Ribonuclease HI: what a minibinder needs against its loop-rich face

The binder covers a face of ribonuclease HI built mostly from loops, with parts of two helices and the edge of a strand showing between them. The surface is rich in lysine, but it also has greasy patches of valine, leucine, tyrosine and phenylalanine. Ribonuclease HI is the enzyme that cuts the RNA strand of RNA–DNA hybrids. The binder is a 92-residue helical minibinder. Its structures, and the direction of every change in binding described here, are computed predictions that no measurement has confirmed.

Target, ribonuclease HI: MSKYIAYTDGGCQNTSVYGEGGSAYLIIHKREVVKTASKGFLYTTSNRMEMLAIISAVCSVPEGSDLIVYSDSKYAINVFSGIWKPKKNRDLIIKYNERVKTLSSVYFRWIKGHNGDKYNELVDSMCTNSINEIVQLHNLPNDRFKKVKVQLSFKFN
Starting binder: QFDLDENYTPEEWAERTLELVAIAIEGFPEYRDSPREFVRAMDRYAREHGISDIQLEIVLHNAARNLGSPELYEATTRYFNGEDDDDLERAQ

A model of the two together, with the target as the first chain:
Amino acid sequence: MSKYIAYTDGGCQNTSVYGEGGSAYLIIHKREVVKTASKGFLYTTSNRMEMLAIISAVCSVPEGSDLIVYSDSKYAINVFSGIWKPKKNRDLIIKYNERVKTLSSVYFRWIKGHNGDKYNELVDSMCTNSINEIVQLHNLPNDRFKKVKVQLSFKFN
Amino acid sequence: QFDLDENYTPEEWAERTLELVAIAIEGFPEYRDSPREFVRAMDRYAREHGISDIQLEIVLHNAARNLGSPELYEATTRYFNGEDDDDLERAQ
Repeated sequence: MSKYIAYTDGGCQNTSVYGEGGSAYLIIHKREVVKTASKGFLYTTSNRMEMLAIISAVCSVPEGSDLIVYSDSKYAINVFSGIWKPKKNRDLIIKYNERVKTLSSVYFRWIKGHNGDKYNELVDSMCTNSINEIVQLHNLPNDRFKKVKVQLSFKFN
Repeated sequence: QFDLDENYTPEEWAERTLELVAIAIEGFPEYRDSPREFVRAMDRYAREHGISDIQLEIVLHNAARNLGSPELYEATTRYFNGEDDDDLERAQ
């Protein structure tokens, strides 16, 4: 039957006030990569990017497929498996639960980040490239990681 | 998603985030021995002022970095992971 494997990755610059992040996945069918995708975002968090990568992978395979998802995010795996029930990010939890119903099965496999797995390294680089692209697209300043200097009194409504 | 996306440039977003970081930096010293309670207090503040969960998480991690407080950083991470959801567990 239709058996697919996904590798996913998401990340965010935790020390940046812009919340720039990236989300990436690749899909394997019959031992070949049949799809890759990545996208950069502003105003996000690492956990949301990890969750989005998994949701996007679920949406990218045919209905009725069996899917195995590799992720290095214990947070995303535990949340989507129902083991953790956080009050945050519930918009993405709802979307996942709706989309996963189109598949026959979804199984998660945790992998340690930077473990030498070639597909995990590929999605990691795709994710990093997407972050770099969104930084360049918006011309974000290099000093976005520095100690915060406040000039708020005349800029905010 | 976030209600600010359509109305803010990245620069305006960063300036709003920096204002909120300044509020957190000013408020945290009273809570230095109870960073978990500080995160909960800031979450209440965020809900009262229409500040999203996303922006609040960014604010608190940046405040922790500016203060040099690994305790606040870890408390923030645990809170947003749902590892510190005593009130949420009662609701579930």

In the starting model, binder helix 2 lies along the loop holding the target's V17 and Y18, with P10, W13, A14, T17 and L18 facing it and V21 reaching V148. Helix 4 meets T44, T45 and T15 through I54, E57 and R65, and D53 pairs its charge with K88. On helix 5, F80 covers K88 and N81 hydrogen-bonds to N47. Each step below is compared with the parent sequence, meaning the best design so far.

Step 1 is the substitution Y79F on binder helix 5, where Y79 only grazes the target's K88. The Y79F variant, set against the parent sequence, is predicted to be a stronger binder of the target, and it becomes the new parent. F79 now rests firmly against K88, while F2 meets L52 and L4 meets Y43. Losing the polar hydroxyl probably lets the ring sit better against the lysine's greasy stem.

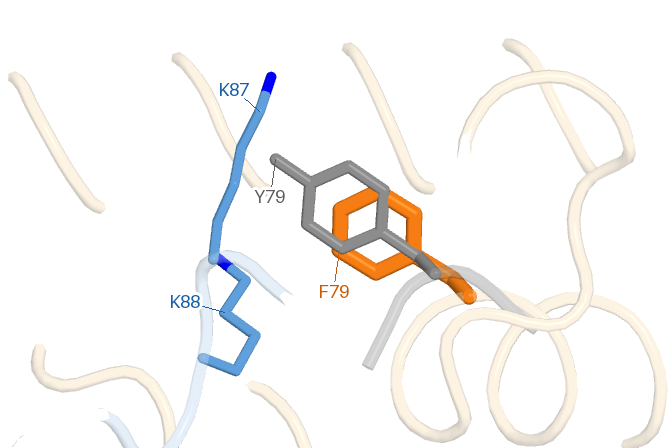
Close-up of Y79F, with the old side chain gray, the new one orange and the target's K87 and K88 blue. The close-ups each come from a single predicted structure, whose polar contacts are dashed; the text follows the consensus of the predictions, so the two can differ.

Step 2 combines V21R on helix 2 with F80W on helix 5. V21 touches the target's V148, and F80 covers K88. For the pair, the interface with the target is predicted to bind worse, so the parent sequence stays. W80 still covers K88, but R21 only brushes V17, K146 and V148, and F2 and L4 lose contacts at the binder's N-terminal end. Positive charge beside K146 is a plausible cost, though the two substitutions are not separated.

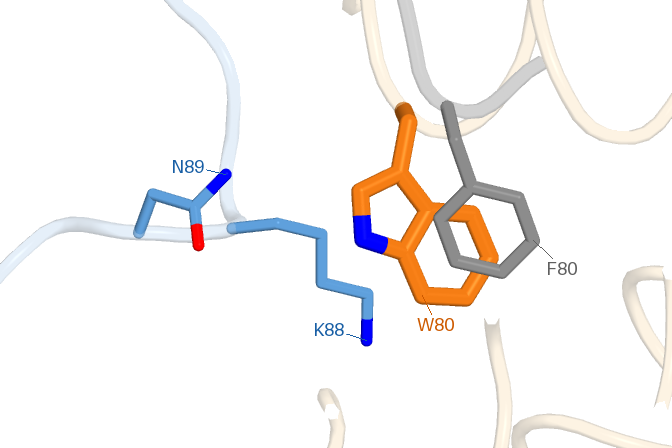
Close-up of F80W, with the target's K88 and N89.

Step 3 changes two neighbors at the end of helix 2, E26A and G27A. E26 skims the target's L152, and G27 has no steady contact. Relative to the parent sequence, binding is predicted to improve, and both substitutions are carried forward. A26 now touches S153 and F154, and A27 touches F154 and F156. Elsewhere, Y45 reaches F154 and Y73 hydrogen-bonds to N14. Small, uncharged side chains likely suit this greasy patch, but the pair shares the credit.

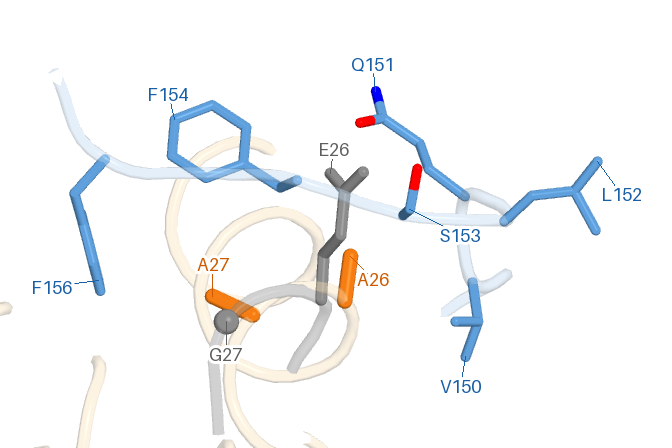
Close-up of E26A and G27A, with the target's V150 to F154 and F156.

Step 4 pairs W13F on helix 2 with I58R on helix 4. W13 hydrogen-bonds to the backbone of the target's V17 and touches Y43; I58 touches V17 and G19. W13F with I58R, when placed in the parent sequence, is predicted to shift binding unfavorably, and neither is kept. F13 still meets V17, Y18 and Y43, and R58 gains hydrogen bonds to the backbone of Q13, N14, S16 and T44. The richer contacts do not explain the result.

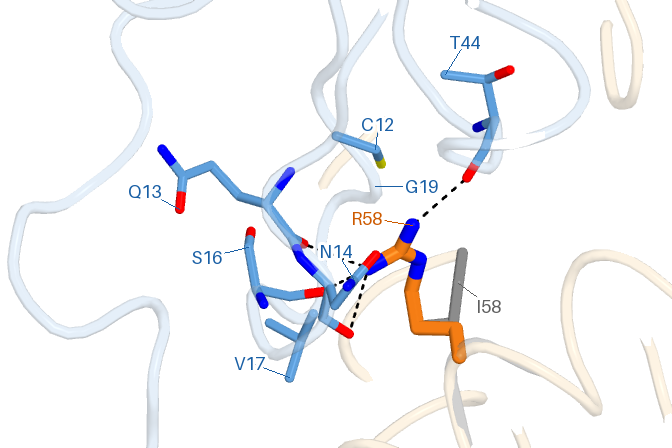
Close-up of I58R, with the target's C12, Q13, N14, S16, V17, G19 and T44.

Step 5 combines F79Y and F80H on helix 5, where both phenylalanines lie against the target's K88. Versus the parent sequence, the pair is predicted to bind far worse, and it is dropped. Y79 and H80 now make only passing contact with K88, and I58 loses V17 and G19. F79Y restores the hydroxyl removed in step 1, which probably contributes, but the share of F80H is unknown.

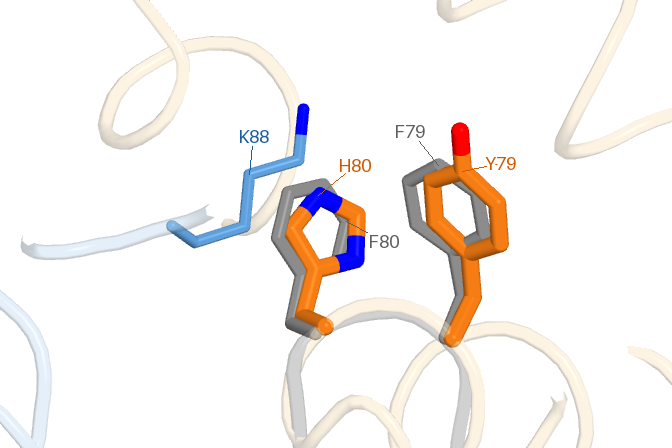
Close-up of F79Y and F80H, with the target's K88.

Step 6 joins A22M on helix 2 to R90I in the C-terminal loop. A22 lightly touches the target's V148, and R90 lightly touches K85. The double variant shows reduced predicted binding to the target, so the parent sequence is unchanged. M22 reaches V148 and V150, but neighboring V21 gives up V148, and I90 touches nothing steadily. These contacts do not clearly account for the loss.

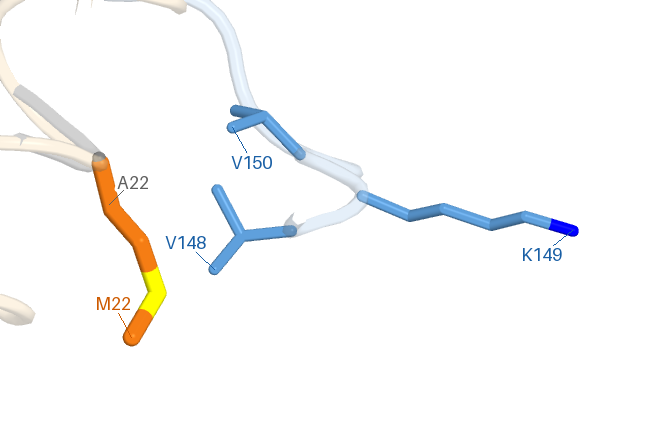
Close-up of A22M, with the target's V148, K149 and V150.

Step 7 pairs F2I near the N-terminus with A26N on helix 2. F2 sits against the target's L52 and L92; A26 sits against S153 and F154. The variant, set against the parent sequence, is predicted to be a weaker binder, and it is not carried forward. I2 keeps both leucines and adds K95, whereas N26 only grazes V150, L152 and F154. A polar side chain at 26 may suit this greasy patch less well, though F2I could also matter.

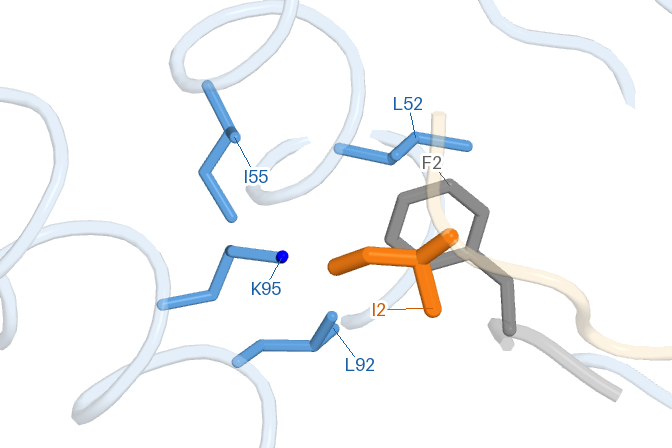
Close-up of F2I, with the old binder laid onto the new pose and the target's L52, I55, L92 and K95.

Step 8 combines T17N on helix 2 with E89M in the C-terminal loop. T17 touches the target's V17, while E89 has no steady contact. For this variant, the interface is predicted to bind worse, and the parent sequence stands. N17 keeps V17 and adds a hydrogen bond to its backbone, but W13 loses its own bond there. M89 just reaches K85 and P86. The contacts give no clear reason.

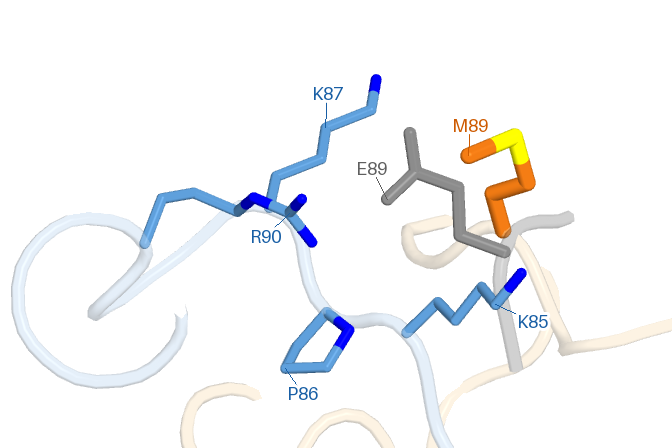
Close-up of E89M, with the target's K85, P86, K87 and R90.

Step 9 is R65H on helix 4. R65 touches the target's T15 and F145 and hydrogen-bonds to the backbone of F145. Relative to the parent sequence, predicted binding persists about unchanged, and the substitution is not adopted. H65 keeps only T15, and nearby N66 loses a hydrogen bond to the backbone of K146. The arginine's extra contacts seem to add little here.

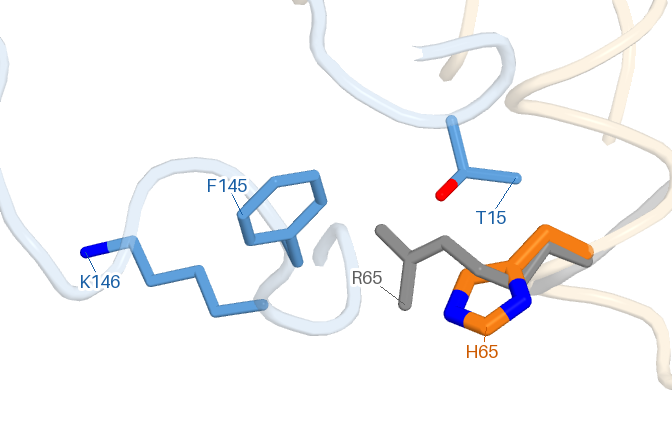
Close-up of R65H, with the target's T15, F145 and K146.

Step 10 joins E30R on helix 2 to E89T in the C-terminal loop. E30 lies near the target's K155, and E89 has no steady contact. E30R with E89T, when placed in the parent sequence, is predicted to shift binding unfavorably, and neither is kept. Neither new residue holds a steady contact, and A26, A27 and Y31 lose touch with S153, F154 and F156 respectively. Replacing a negative charge with a positive one near K155 is a likely contributor.

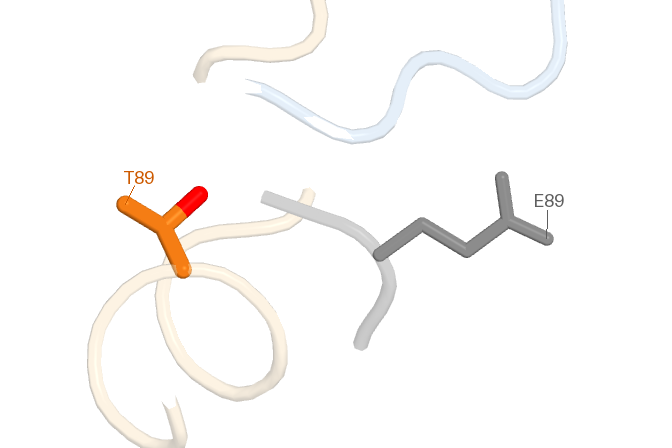
Close-up of E89T, with the old binder laid onto the new pose and no target residue close enough to be drawn.

Step 11 combines Y31I on helix 2 with M42V on helix 3. Both old residues press against the target's F156. Versus the parent sequence, the pair is predicted to bind far worse, and it is discarded. Neither I31 nor V42 touches the target steadily, and A26 and A27 also lose contacts with S153 and F154. The smaller side chains probably cannot cover F156, though the two effects cannot be told apart.

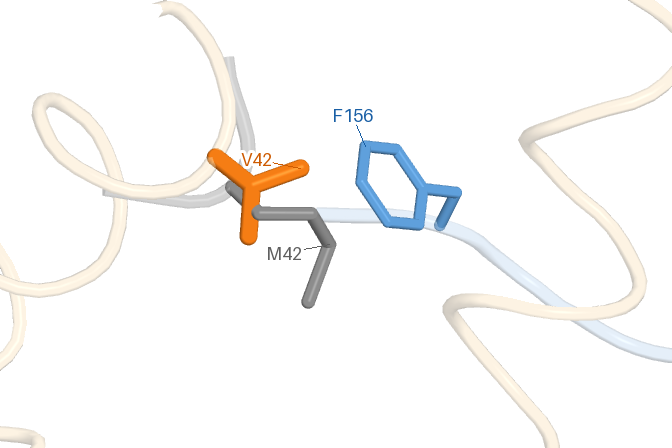
Close-up of M42V, with the target's F156.

Step 12 is R90N in the C-terminal loop, where R90 lightly touches the target's K85. The R90N variant shows about the same predicted binding to the target, and the parent sequence is retained. N90 has no steady contact. D3 gains a salt bridge with R48, while I58 loses G19 and N66 loses its bond to the backbone of K146. An arginine beside a lysine probably offered little to lose.

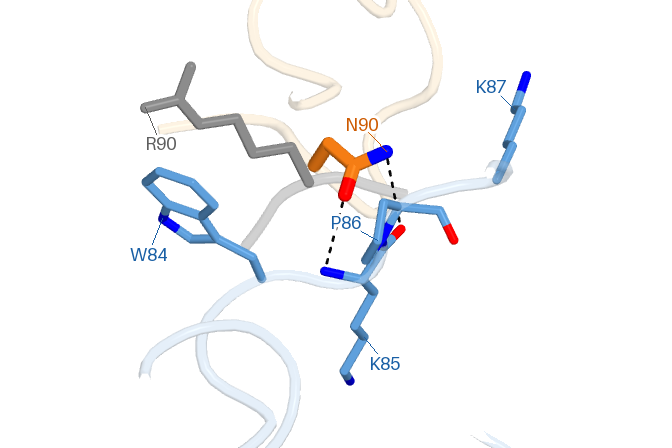
Close-up of R90N, with the target's W84, K85, P86 and K87.

Step 13 is E57N on helix 4, where E57 touches the target's T45. The E57N variant, set against the parent sequence, is predicted to be a weaker binder, and it is not kept. N57 still touches T45, and new contacts appear elsewhere, including a salt bridge from E30 to K155. Contacts alone do not explain the loss; the missing negative charge on a lysine-rich surface is one possibility.

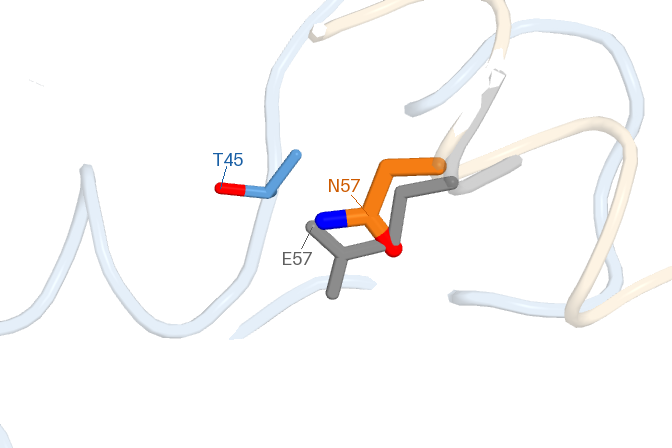
Close-up of E57N, with the target's T45.

Step 14 pairs A14S with V21F on helix 2. A14 touches the target's Y18, and V21 touches V148. For this variant, the interface is predicted to bind far worse, and the parent sequence remains. The whole pose shifts: S14 only skims Y18 and Y43, F21 finds no steady partner, and F2 moves onto the target's S23, Y25 and A37. A large ring at 21 may not fit the original pose, but A14S cannot be ruled out as a cause.

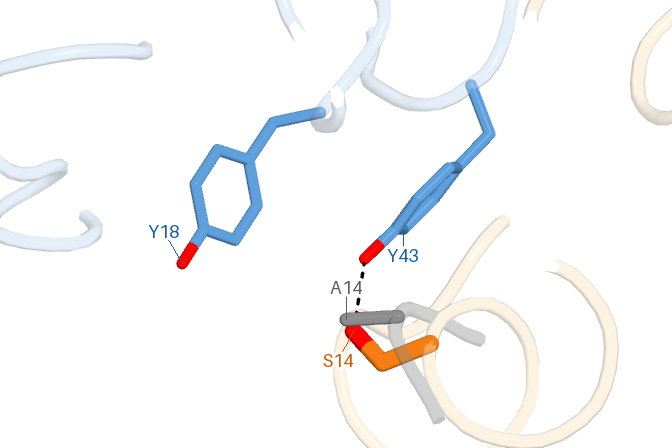
Close-up of A14S, with the old binder laid onto the new pose and the target's Y18 and Y43.

Step 15 makes three substitutions: Y8L before helix 2, H61Y on helix 4 and F80G on helix 5. The backbone of Y8 hydrogen-bonds to the target's Y43, H61 grazes N14 and T15, and F80 covers K88. Relative to the parent sequence, binding is predicted to improve, and all three are carried forward. L8 only brushes Y43, Y61 now sits against N14, and the backbone of G80 hydrogen-bonds to N47. W13 loses its hydrogen bond but touches V17, and D43 loses its salt bridge with K88. The larger aromatic ring at 61 may help, but no single substitution can be credited.

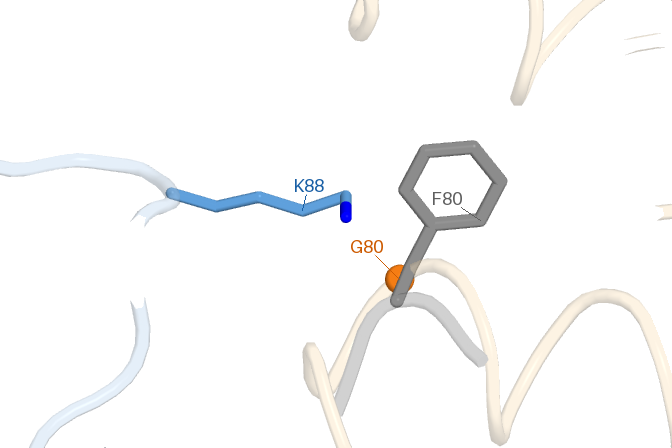
Close-up of F80G, with the target's K88.

Step 16 combines V21A on helix 2 with I58R on helix 4. V21 touches the target's V148, and I58 touches G19 and Y43. V21A with I58R, when placed in the parent sequence, is predicted to shift binding favorably, and both are kept. A21 has no steady contact. R58 touches N14 and G19 and hydrogen-bonds to the backbone of T44, while N62 and R65 both bond to T15, N62 through its backbone. Arginine's length and polarity suit these loops, but similar bonds accompanied a loss in step 4, so the setting or the partner substitution must matter too.

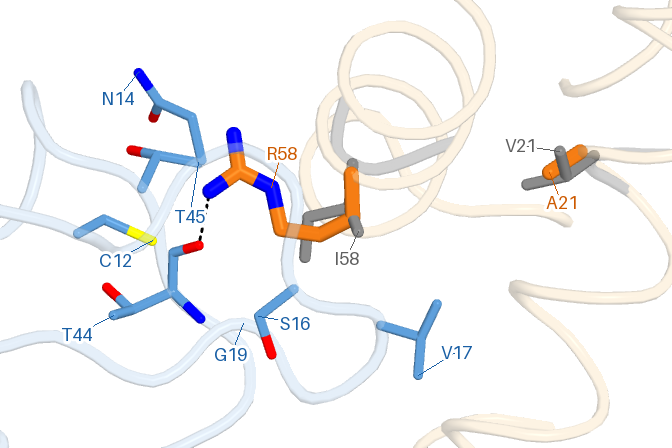
Close-up of V21A and I58R, with the target's C12, N14, S16, V17, G19, T44 and T45.

Step 17 pairs E57A with N66D, both on helix 4. E57 touches the target's T45, and N66 lightly touches F145 to V148. Versus the parent sequence, the pair is predicted to bind far worse, and it is not carried forward. A57 only grazes T45. D66 meets K147 and V148 more fully, yet Y61, N62 and R65 lose contacts or bonds with T15. Those losses may outweigh the gain at 66, though the pair is not separated.

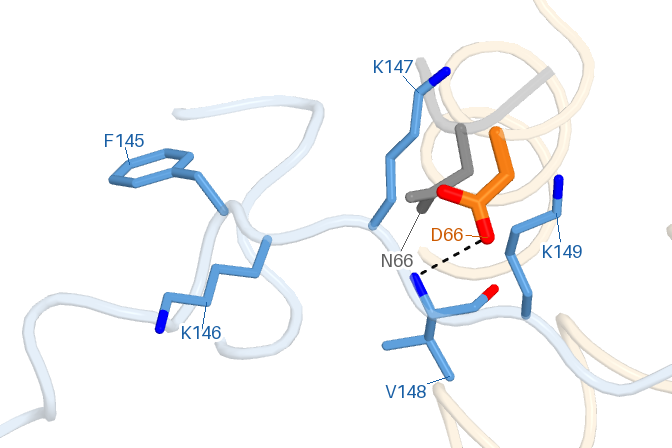
Close-up of N66D, with the target's F145, K146, K147, V148 and K149.

The overall best is therefore the design from step 16. It carries Y8L, V21A, E26A, G27A, I58R, H61Y, Y79F and F80G, and is predicted to bind far better than the starting binder.

Final binder: QFDLDENLTPEEWAERTLELAAIAIAAFPEYRDSPREFVRAMDRYAREHGISDIQLERVLYNAARNLGSPELYEATTRFGNGEDDDDLERAQ

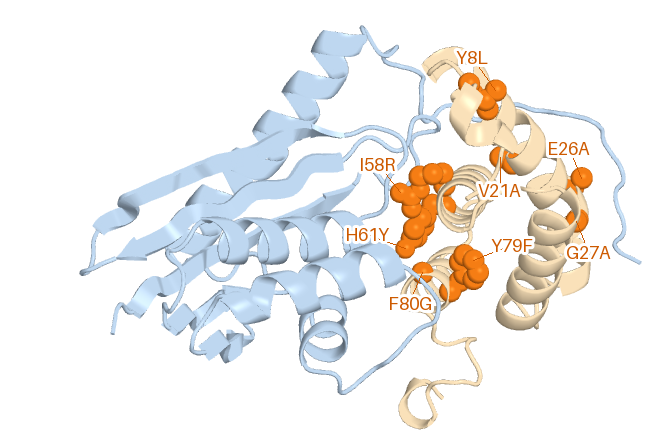
The whole final complex, with the target pale blue, the binder pale orange and the side chains that differ from the start shown as orange spheres.

The predictions favor a binder that treats this surface as several distinct patches. Along V17, Y18 and Y43, helix 2 offers P10, W13, A14, T17 and L18, a mostly greasy and compact set. Position 21 seems to want something small: alanine is in the best design, while arginine and phenylalanine each came with losses, always alongside another substitution. Around S153, F154 and F156, small uncharged residues at 26 and 27 sit beside the larger Y31, M42 and Y45. Trimming 31 and 42 together is strongly disfavored, as is, less strongly, a polar asparagine at 26 when paired with F2I.

The loops around N14, T15 and T44 accept polar side chains that can hydrogen-bond, here R58, Y61, N62 and R65, although R58 is favored only in the later setting and histidine at 65 does about as well in an earlier one. K88 prefers phenylalanine to tyrosine at 79, the clearest single-residue lesson, while glycine at 80 is compatible with the best design and bonds to N47 through its backbone.

Charge deserves care. Glutamate is favored at 57, where asparagine alone weakens predicted binding, and E30 faces K155, where arginine is best avoided. Position 90 tolerates losing its arginine. Finally, more contacts do not guarantee a better prediction: steps 4 and 17 both add them near the substitution and still fall behind.